Scientist: The target is a DDE-type integrase/transposase/recombinase from Enterocloster, possibly a single domain of it.

Target sequence: MGRDFEAETIHQKWCTDITCIHVQKEGWTYLASVMDLCSRKTIGYAYGTSMTAELAVEAVKNACLNVRNTQGILLHSDLGSQYTSQAFESYLHSQGILHSAVKGIPMTTPA

Starting antibody Fv, with the heavy (H:) and light (L:) chains each numbered sequentially: VH: EVQLQQSGAELARPGASVKLSCKASGYTFTDYFMQWVKQRPGQGLEWIGAIDPENGDARYIQNFKGKATLTADKSSSTAYMQLSSLASEDSAVYYCARWDIPYNGKLKAYWGQGTSVTVSS VL: DIVMTQSPASLSMAIGEKVTIRCITSTDIKFIVNWYQQKPGEPPKLLISERNKRQPGVPSRFSSSGYGTDFVFTIENMLSEDVADYYCLQFMSEPYTFGGGTKLEIK

Backbone model:
């Protein structure tokens, strides 16, 4: 489990997560992000007012814009409904991205 | 056109209080928080706090709790900041500002012209 | 509180040179950073919002990039009207905090 979140080269393993951000007047907003586990850099994100599968897909699409070949990338997520949806799985399949959805995934890497 | 018009310069003695005003026009006053920012002479910008004019909910950075009191009057579209127990470190320019939330991607910011407060013995 | 470490504190540049100002944050603030310009006797003026959104009327020589904890503000081809103080601001989490500022001068 812990070794699955380590990557020796860029664009080998990614993780994705949704962070809640409270803003004045708007209330809660959501940031879906994708991080490369080798570089530990956020390589794509999407921001909106609803925690949806569409937001999660948009974040991955934005990450894919930075990569010529996404075939064989392993993407980790938790078991949230946005990540188990048909829309999310279908998009990953279309890009050749393998999906690992597990409970307790360490999605955020502080510093 | 959005405008934030601040009250005039204040000269005060140590231990006194002053009340600064910021009159808003050109938008619905209760739709946005009003921010307050301090700038000591030759120094940088420091966020004091903010108020929601709709319900009077105010937030402060820890250093200004007990020093600053934020209020708003919906009928006059005016935000106020009272500074109490004035000391020399309170001598500064104080700005009111309205800035939009991060979501919309077309974020705007509007600032008052600043009010100078001088505390002298 | 989120600490914004802005560098350099002052900078002297010749006209036409590239200006680079950095803000390093104590915690991850995602993309939620604004860049302000302030000239003497004036309130701060927002130049770039949300790390890379130039405000209307701001010349294209101004830009910014970064994500998370490391942000860069750039002026390509400095002009004399760019002499000012510059500040980053995080507004992801209250209390909102500014960088310490950068005084930009003509060499």
């Amino acid at each position: 489990m812990g070794r699955d979140f380590e990557a020796e080269t860029i664009h080998q393993k990614w993780c994705t997560d949704i962070t809640c951000i409270h803003v004045q007047k708007e209330g809660w907003t959501y940031l879906a992000s994708v991080m490369d586990l080798c570089s530990r850099k956020t390589i794509g994100y999407a921001y909106g007012t609803s925690m949806t599968a569409e937001l999660a897909v948009e974040a991955v699409k934005n990450a894919c814009l930075n990569v010529r070949n996404t075939q064989g990338i392993l993407l980790h997520s938790d078991l949230g409904s946005q990540y188990t949806s048909q829309a999310f799985e279908s998009y990953l399949h279309s890009q050749g991205i393998l999906h690992s959805a597990v409970k307790g995934i360490p999605m955020t890497t502080p510093a | 056109e959005v405008q934030l018009q601040q009250s005039g310069a204040e000269l005060a003695r140590p231990g006194a209080s002053v009340k600064l005003s910021c009159k808003a026009s050109g938008y619905t006053f209760t739709d946005y928080f009003m921010q307050w920012v301090k700038q000591r002479p030759g120094q940088g910008l420091e966020w004091i706090g903010a108020i929601d004019p709709e319900n009077g909910d105010a937030r402060y950075i820890q250093n200004f709790k007990g020093k600053a009191t934020l209020t708003a009057d919906k009928s006059s579209s005016t935000a106020y900041m009272q500074l109490s127990s004035l000391a020399s470190e309170d001598s500064a320019v104080y700005y009111c500002a309205r800035w939009d939330i991060p979501y919309n991607g077309k974020l705007k910011a509007y600032w008052g012209q600043g009010t100078s407060v001088t505390v002298s013995s | 509180d989120i600490v914004m470490t802005q560098s350099p504190a002052s900078l002297s540049m010749a006209i036409g040179e590239k200006v680079t100002i950095r803000c390093i944050t104590s915690t991850d603030i995602k993309f939620i950073v604004n860049w302000y310009q302030q000239k003497p006797g004036e309130p701060p003026k927002l130049l770039i919002s949300e790390r890379n959104k130039r405000q209307p009327g701001v010349p294209s020589r101004f830009s910014s990039s970064g994500y998370g904890t490391d942000f860069v503000f750039t002026i390509e081809n400095m002009l004399s009207e760019d002499v000012a103080d510059y500040y980053c601001l995080q507004f992801m989490s209250e209390p909102y905090t500014f960088g310490g500022g950068t005084k930009l001068e003509i060499k």

All structures here, and all verdicts on whether a mutation helps, harms or spares binding, are computed rather than measured.

What does H:F33T + H:I101S + L:F31I do?

Colleague: Predicted affinity decreases. In the starting design, H:F33 rests against target Q24 and K25, H:I101 against target V23, Q24 and E26, and L:F31 against target L31, Y45 and Y47. Each replacement is smaller, so lost nonpolar surface is a plausible cause, but the mutant cannot be placed reliably enough to tell. The starting design remains the incumbent.

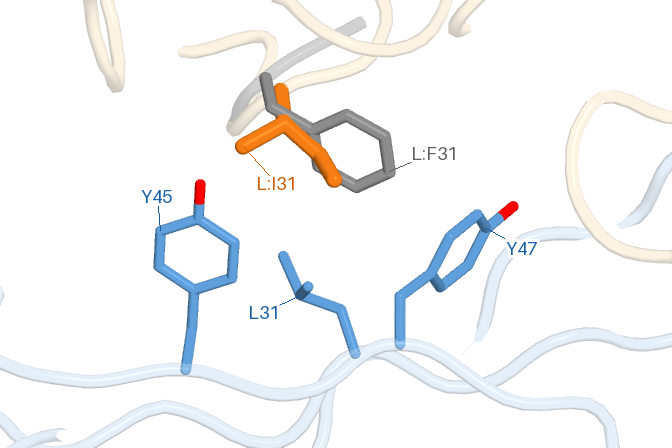
L:F31I near target L31, Y45 and Y47, with the old side chain gray, the new one orange and the target's residues blue. Dashes in these pictures mark polar contacts in a single prediction; the discussion ignores those that don't recur across predictions.

Scientist: What about H:F33L + H:E54D + L:K30M?

Colleague: The predicted effect is strongly negative, so nothing is kept. H:E54 normally forms a salt bridge with target K25, and L:K30 touches target L31. Aspartate keeps the charge but has less reach, while leucine lacks the flat ring of H:F33. Either might matter, though the new contacts are uncertain.

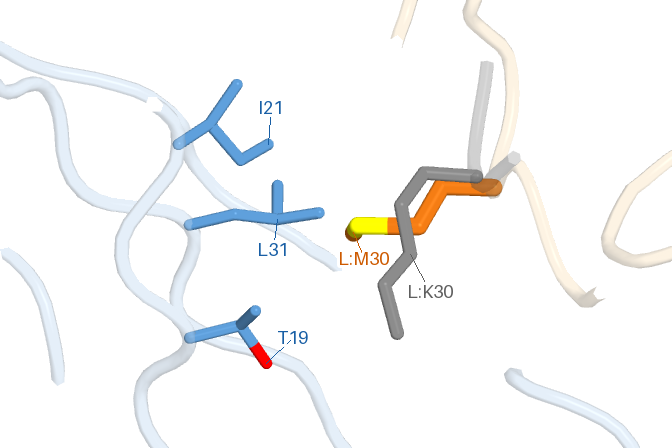
L:K30M, overlaid on the incumbent's pose, with target T19, I21 and L31.

Scientist: And H:A50L + H:Y103R + L:R51K?

Colleague: Predicted affinity is much lower, and the incumbent stays. H:A50 only grazes target Q24, as L:R51 does target Y45, whereas H:Y103 lies against target Y47 and T49. Leucine could crowd the Q24 site, and arginine puts a charge where a ring sat. With no dependable model of this complex, both ideas are conjecture.

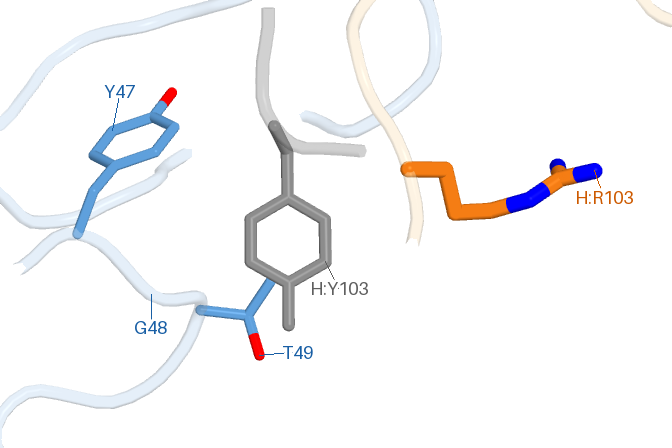
H:Y103R, superimposed on the incumbent's pose, with target Y47, G48 and T49.

Scientist: How does H:Y32H + H:I101L + L:I32F fare?

Colleague: It is computed to be favorable and becomes the incumbent. L:F32 meets target I21, as the isoleucine did, and its broader ring may cover that hydrophobic side chain better. H:L101 keeps target V23 but gives up Q24 and E26. H:H32 makes no consistent contact, where tyrosine brushed target K25. These contacts do not really explain the gain, and no single mutation can claim it.

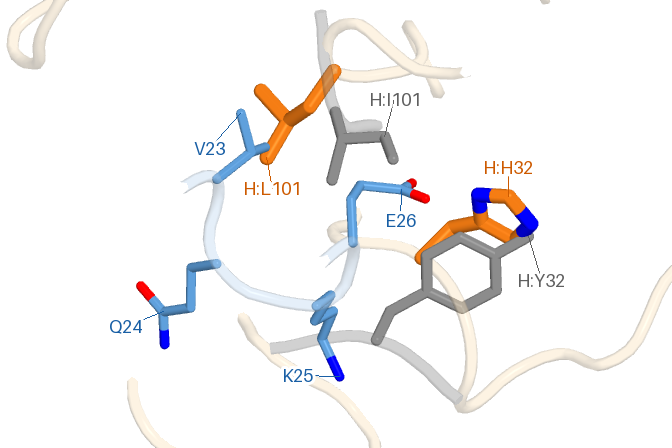
H:I101L and H:Y32H with target V23, Q24, K25 and E26.

Scientist: What happens with H:D52E + L:F31E + L:E50T?

Colleague: The combination is predicted to be highly deleterious and is dropped. H:D52 lies against target K25 and pairs with its charge, so a longer acid might fit poorly. L:F31E brings a carboxylate to target L31, Y45 and Y47, where shedding its water would probably be costly. L:E50 has only marginal contact with target Y45. No convincing pose emerges to check this reasoning.

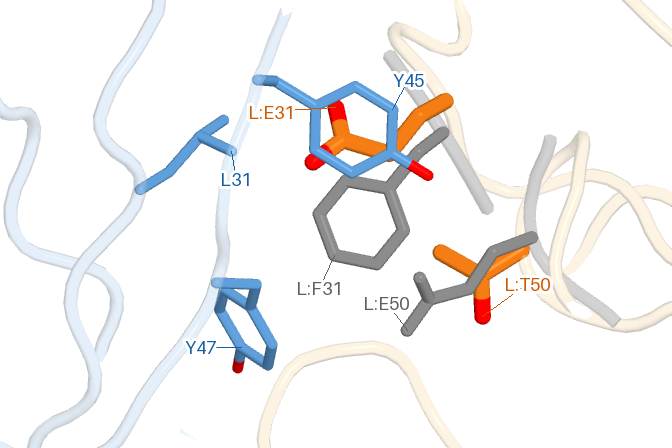
L:F31E and L:E50T, overlaid on the incumbent's pose, with target L31, Y45 and Y47.

Scientist: What is the outcome for H:L101F + H:Y103P?

Colleague: Predicted affinity increases, and both mutations carry forward. H:F101 holds the contact with target V23 using a larger nonpolar surface. In the outgoing incumbent, H:Y103 touches target E26 and T49; proline keeps these and adds T29 and Y47. Its compact ring may let CDR-H3 settle closer while stiffening the loop, although the benefit belongs to the pair.

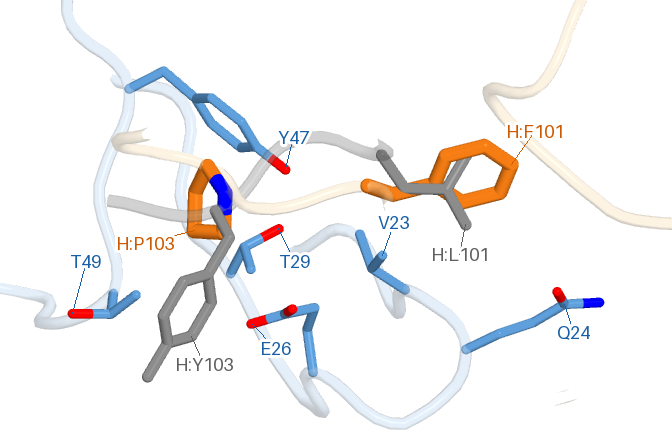
H:Y103P and H:L101F with target V23, Q24, E26, T29, Y47 and T49.

Scientist: And H:D31E + H:H32G?

Colleague: That is computed to be very unfavorable, so the incumbent stands. Both original residues merely skim target K25 in the current model, and the mutant's placement is unreliable, so contacts offer little explanation. Glycine might loosen CDR-H1, which also carries H:T30 and H:F33.

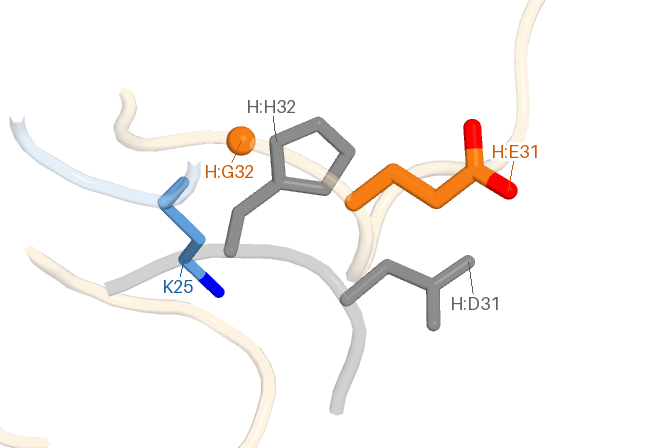
H:D31E and H:H32G beside target K25.

Scientist: What comes of H:T30Y + H:F101Y + L:F31I?

Colleague: Predicted affinity falls sharply, and the mutant is set aside. H:T30 hydrogen-bonds to target K25 through the backbone, which tyrosine could in principle preserve. H:F101Y adds a hydroxyl near nonpolar target V23, and L:F31I again removes the ring facing target L31, Y45 and Y47. That mutation is a recurring suspect, but it is not isolated and the binding geometry is unresolved.

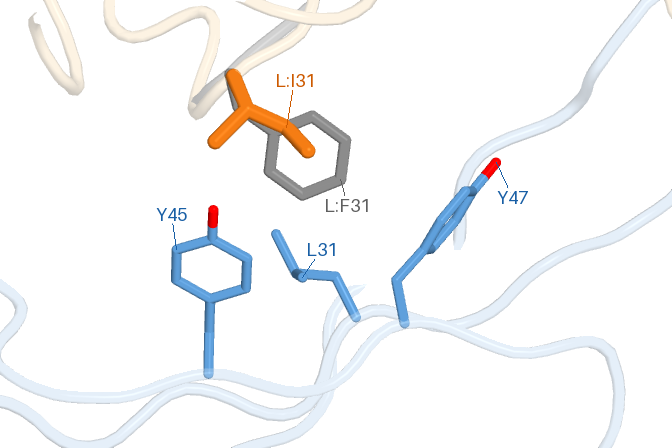
L:F31I, superimposed on the incumbent's pose, with target L31, Y45 and Y47.

Scientist: How about H:T30N + H:D52Q?

Colleague: The incumbent stays, because the predicted effect is markedly negative. Both positions engage target K25, H:T30 by a backbone hydrogen bond and H:D52 by a salt bridge. Neutral glutamine cannot form that bridge. Since the mutant with glutamate there also fares badly, length may matter as well as charge, though neither mutant yields a trustworthy pose.

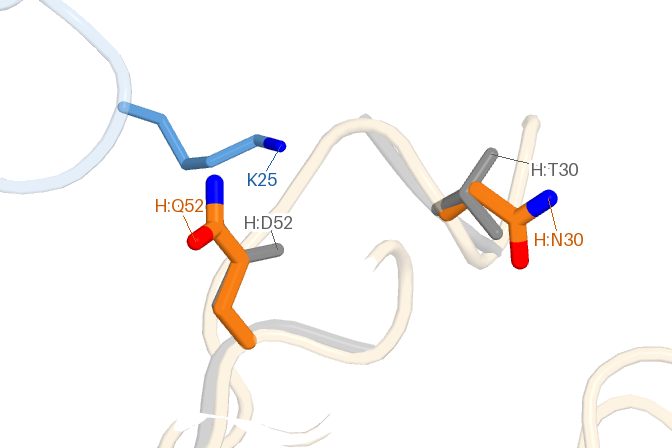
H:D52Q and H:T30N, overlaid on the incumbent's pose, with target K25.

Scientist: What does L:K30H do alone?

Colleague: It is predicted to be beneficial and joins the incumbent. Histidine touches target L31 just as lysine does, and a compact, mostly neutral ring plausibly suits leucine better than a flexible, charged chain. Elsewhere, H:P103 gains contact with target G48, while L:R51 eases away from target Y45 and L:Y96 loses its hydrogen bond to target Q24. The gain belongs to this mutation, but its mechanism is less clear.

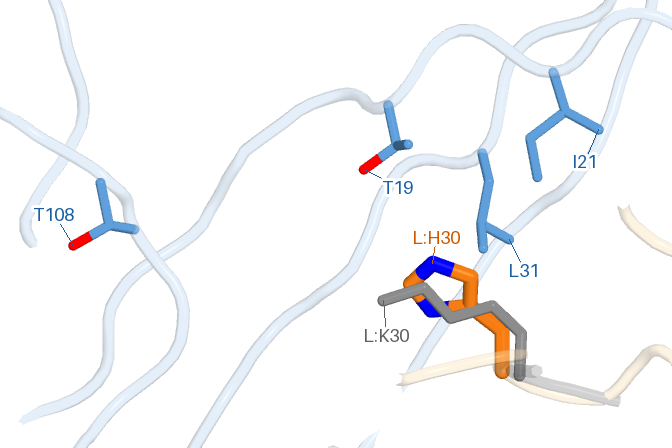
L:K30H with target T19, I21, L31 and T108.

Scientist: What about H:H32Y + H:F33D + L:F32I?

Colleague: Predicted affinity is far lower, so none is adopted. Position H:32 stays at the fringe of target K25 with either residue. L:F32 covers target I21 and Y47, but isoleucine only brushes I21. H:D33 scarcely reaches target Q24 and K25, which phenylalanine lies against. Q24 also loses its hydrogen bonds with H:Q35 and L:E94 and its contact with H:F101.

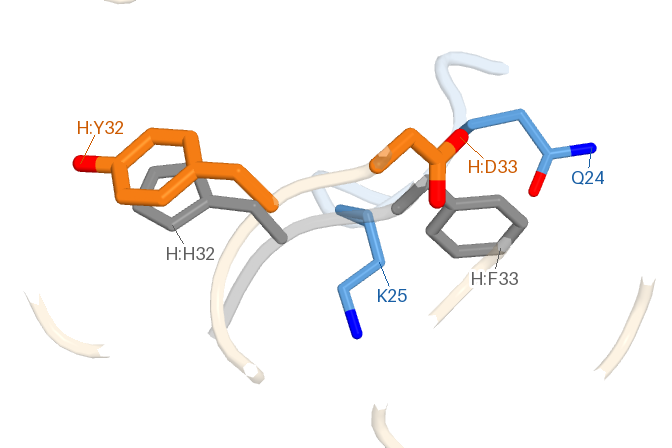
H:F33D and H:H32Y with target Q24 and K25.

Scientist: And H:F33D by itself?

Colleague: It is computed to be unfavorable, though less severely, and is also discarded. Aspartate touches target K25 but lets go of Q24, and again H:Q35, L:E94 and H:F101 lose their interactions with Q24. I infer that the ring holds this glutamine among its partners, a job that another acid near the lysine cannot do. The triple mutant's larger drop suggests that reverting H:H32, L:F32 or both carries a further cost.

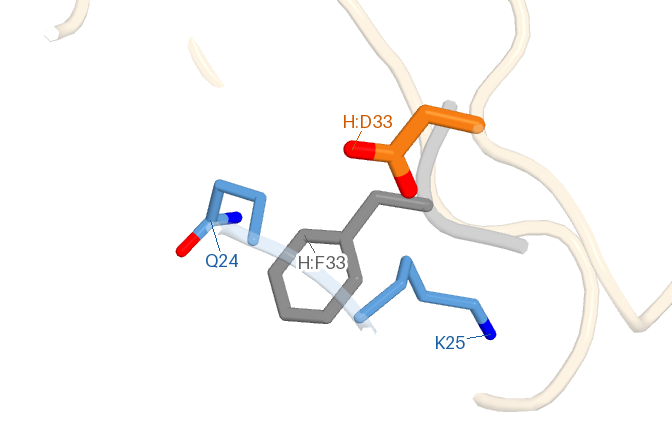
H:F33D with target Q24 and K25.

Scientist: How does H:A50N + H:F101V + L:R51F turn out?

Colleague: Predicted affinity decreases greatly, leaving the incumbent unchanged. H:N50 loses alanine's faint contact with target Q24, and H:V101 keeps target V23 without reaching Q24 as phenylalanine does. H:R59 gains a hydrogen bond to Q24, but H:Q35 and L:Y96 lose their hold on it, and H:D52 sits less snugly against target K25. L:F51 turns a glancing contact into packing with target Y45 and Y47, apparently too little to offset the disturbed loop site.

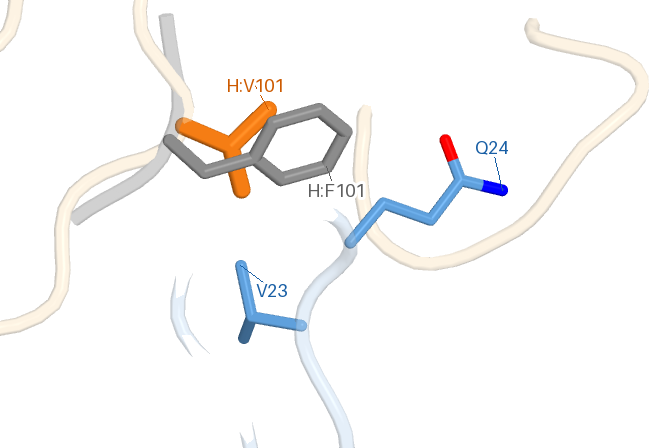
H:F101V with target V23 and Q24.

Scientist: What about H:D31L + L:F31G + L:R51T?

Colleague: It is predicted to be strongly deleterious and is not retained. H:D31 and L:R51 are peripheral, just skimming target K25 and Y45 respectively. Glycine removes the whole side chain that L:F31 sets against target L31, Y45 and Y47. That seems the likeliest cause, though the prediction settles on no reliable arrangement.

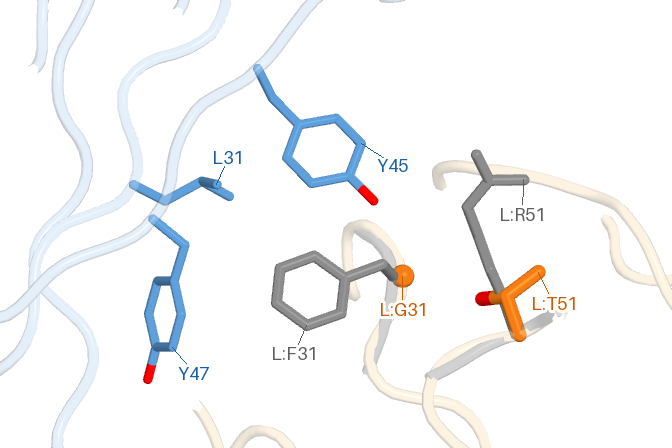
L:F31G and L:R51T, superimposed on the incumbent's pose, with target L31, Y45 and Y47.

Scientist: And H:A50Y + H:P102M + L:H30Y?

Colleague: The predicted effect is heavily negative, so the incumbent holds. L:Y30 adds target I21 to the L31 contact, and L:Y96 regains its hydrogen bond to target Q24. However, H:Y50 still only grazes Q24, and H:M102 trades proline's contact with target Y47 for a slight one with E26. Target K25 loses the H:T30 hydrogen bond and close packing with H:D52, while H:P103 leaves target G48. Replacing the proline may reshape CDR-H3, or the bulk at H:50 may shift the target loop.

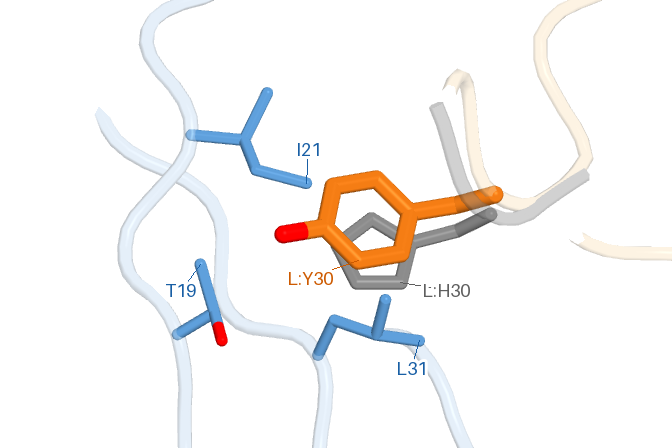
L:H30Y with target T19, I21 and L31.

Scientist: What does H:A50I + H:D52P + L:F31W give?

Colleague: Predicted affinity is much lower, and the mutant is rejected. Proline removes the H:D52 salt bridge to target K25, isoleucine adds bulk near target Q24, and tryptophan may be too large for phenylalanine's place against target L31, Y45 and Y47. The pose is too uncertain to apportion blame.

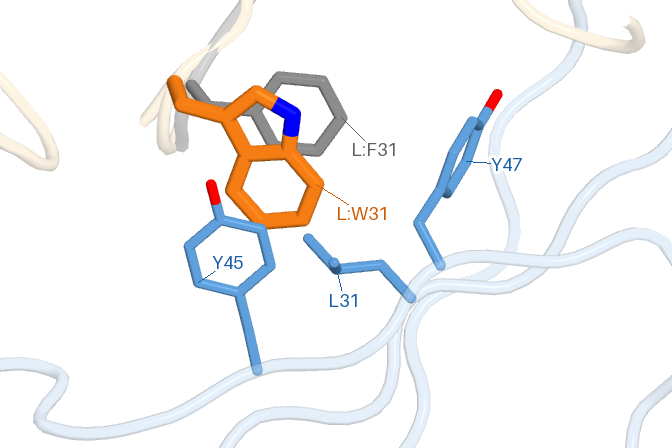
L:F31W, overlaid on the incumbent's pose, with target L31, Y45 and Y47.

Scientist: Which design is best overall?

Colleague: The incumbent, carrying H:Y32H + H:I101F + H:Y103P + L:K30H + L:I32F. Its predicted affinity is far higher than the starting design's, with moderate confidence in the modelled interface.

Final sequence: VH: EVQLQQSGAELARPGASVKLSCKASGYTFTDHFMQWVKQRPGQGLEWIGAIDPENGDARYIQNFKGKATLTADKSSSTAYMQLSSLASEDSAVYYCARWDFPPNGKLKAYWGQGTSVTVSS VL: DIVMTQSPASLSMAIGEKVTIRCITSTDIHFFVNWYQQKPGEPPKLLISERNKRQPGVPSRFSSSGYGTDFVFTIENMLSEDVADYYCLQFMSEPYTFGGGTKLEIK

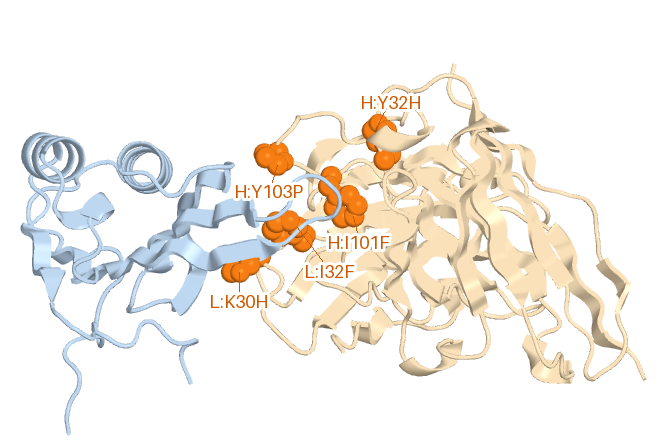
The whole final complex, with the target pale blue, the binder pale orange and side chains that differ from the start as orange spheres.

Scientist: What does this target want from a binder?

Colleague: The predictions favor a precise grip on the target's V23 to K25 loop. K25 takes the acids H:D52 and H:E54 and a backbone hydrogen bond with H:T30. Q24 takes hydrogen bonds from H:Q35 and L:E94, with the rings of H:F33, H:F101 and L:Y96 around it, and H:F101 also covers V23.

On the neighboring strands, they favor rings: L:H30 against target L31, L:F31 against L31, Y45 and Y47, L:F32 against I21 and Y47, and framework L:Y67 against T42 and Y45. The compact prolines H:P102 and H:P103 meet target Y47, with the latter also reaching T29, G48 and T49.

They argue most directly against swapping the H:F33 ring for an acid. Replacing H:D52 or L:F31, or enlarging H:A50, also looks risky, although those mutations always come with others. Above all, the predictions discourage gaining peripheral contacts at the expense of the network around target Q24 and K25.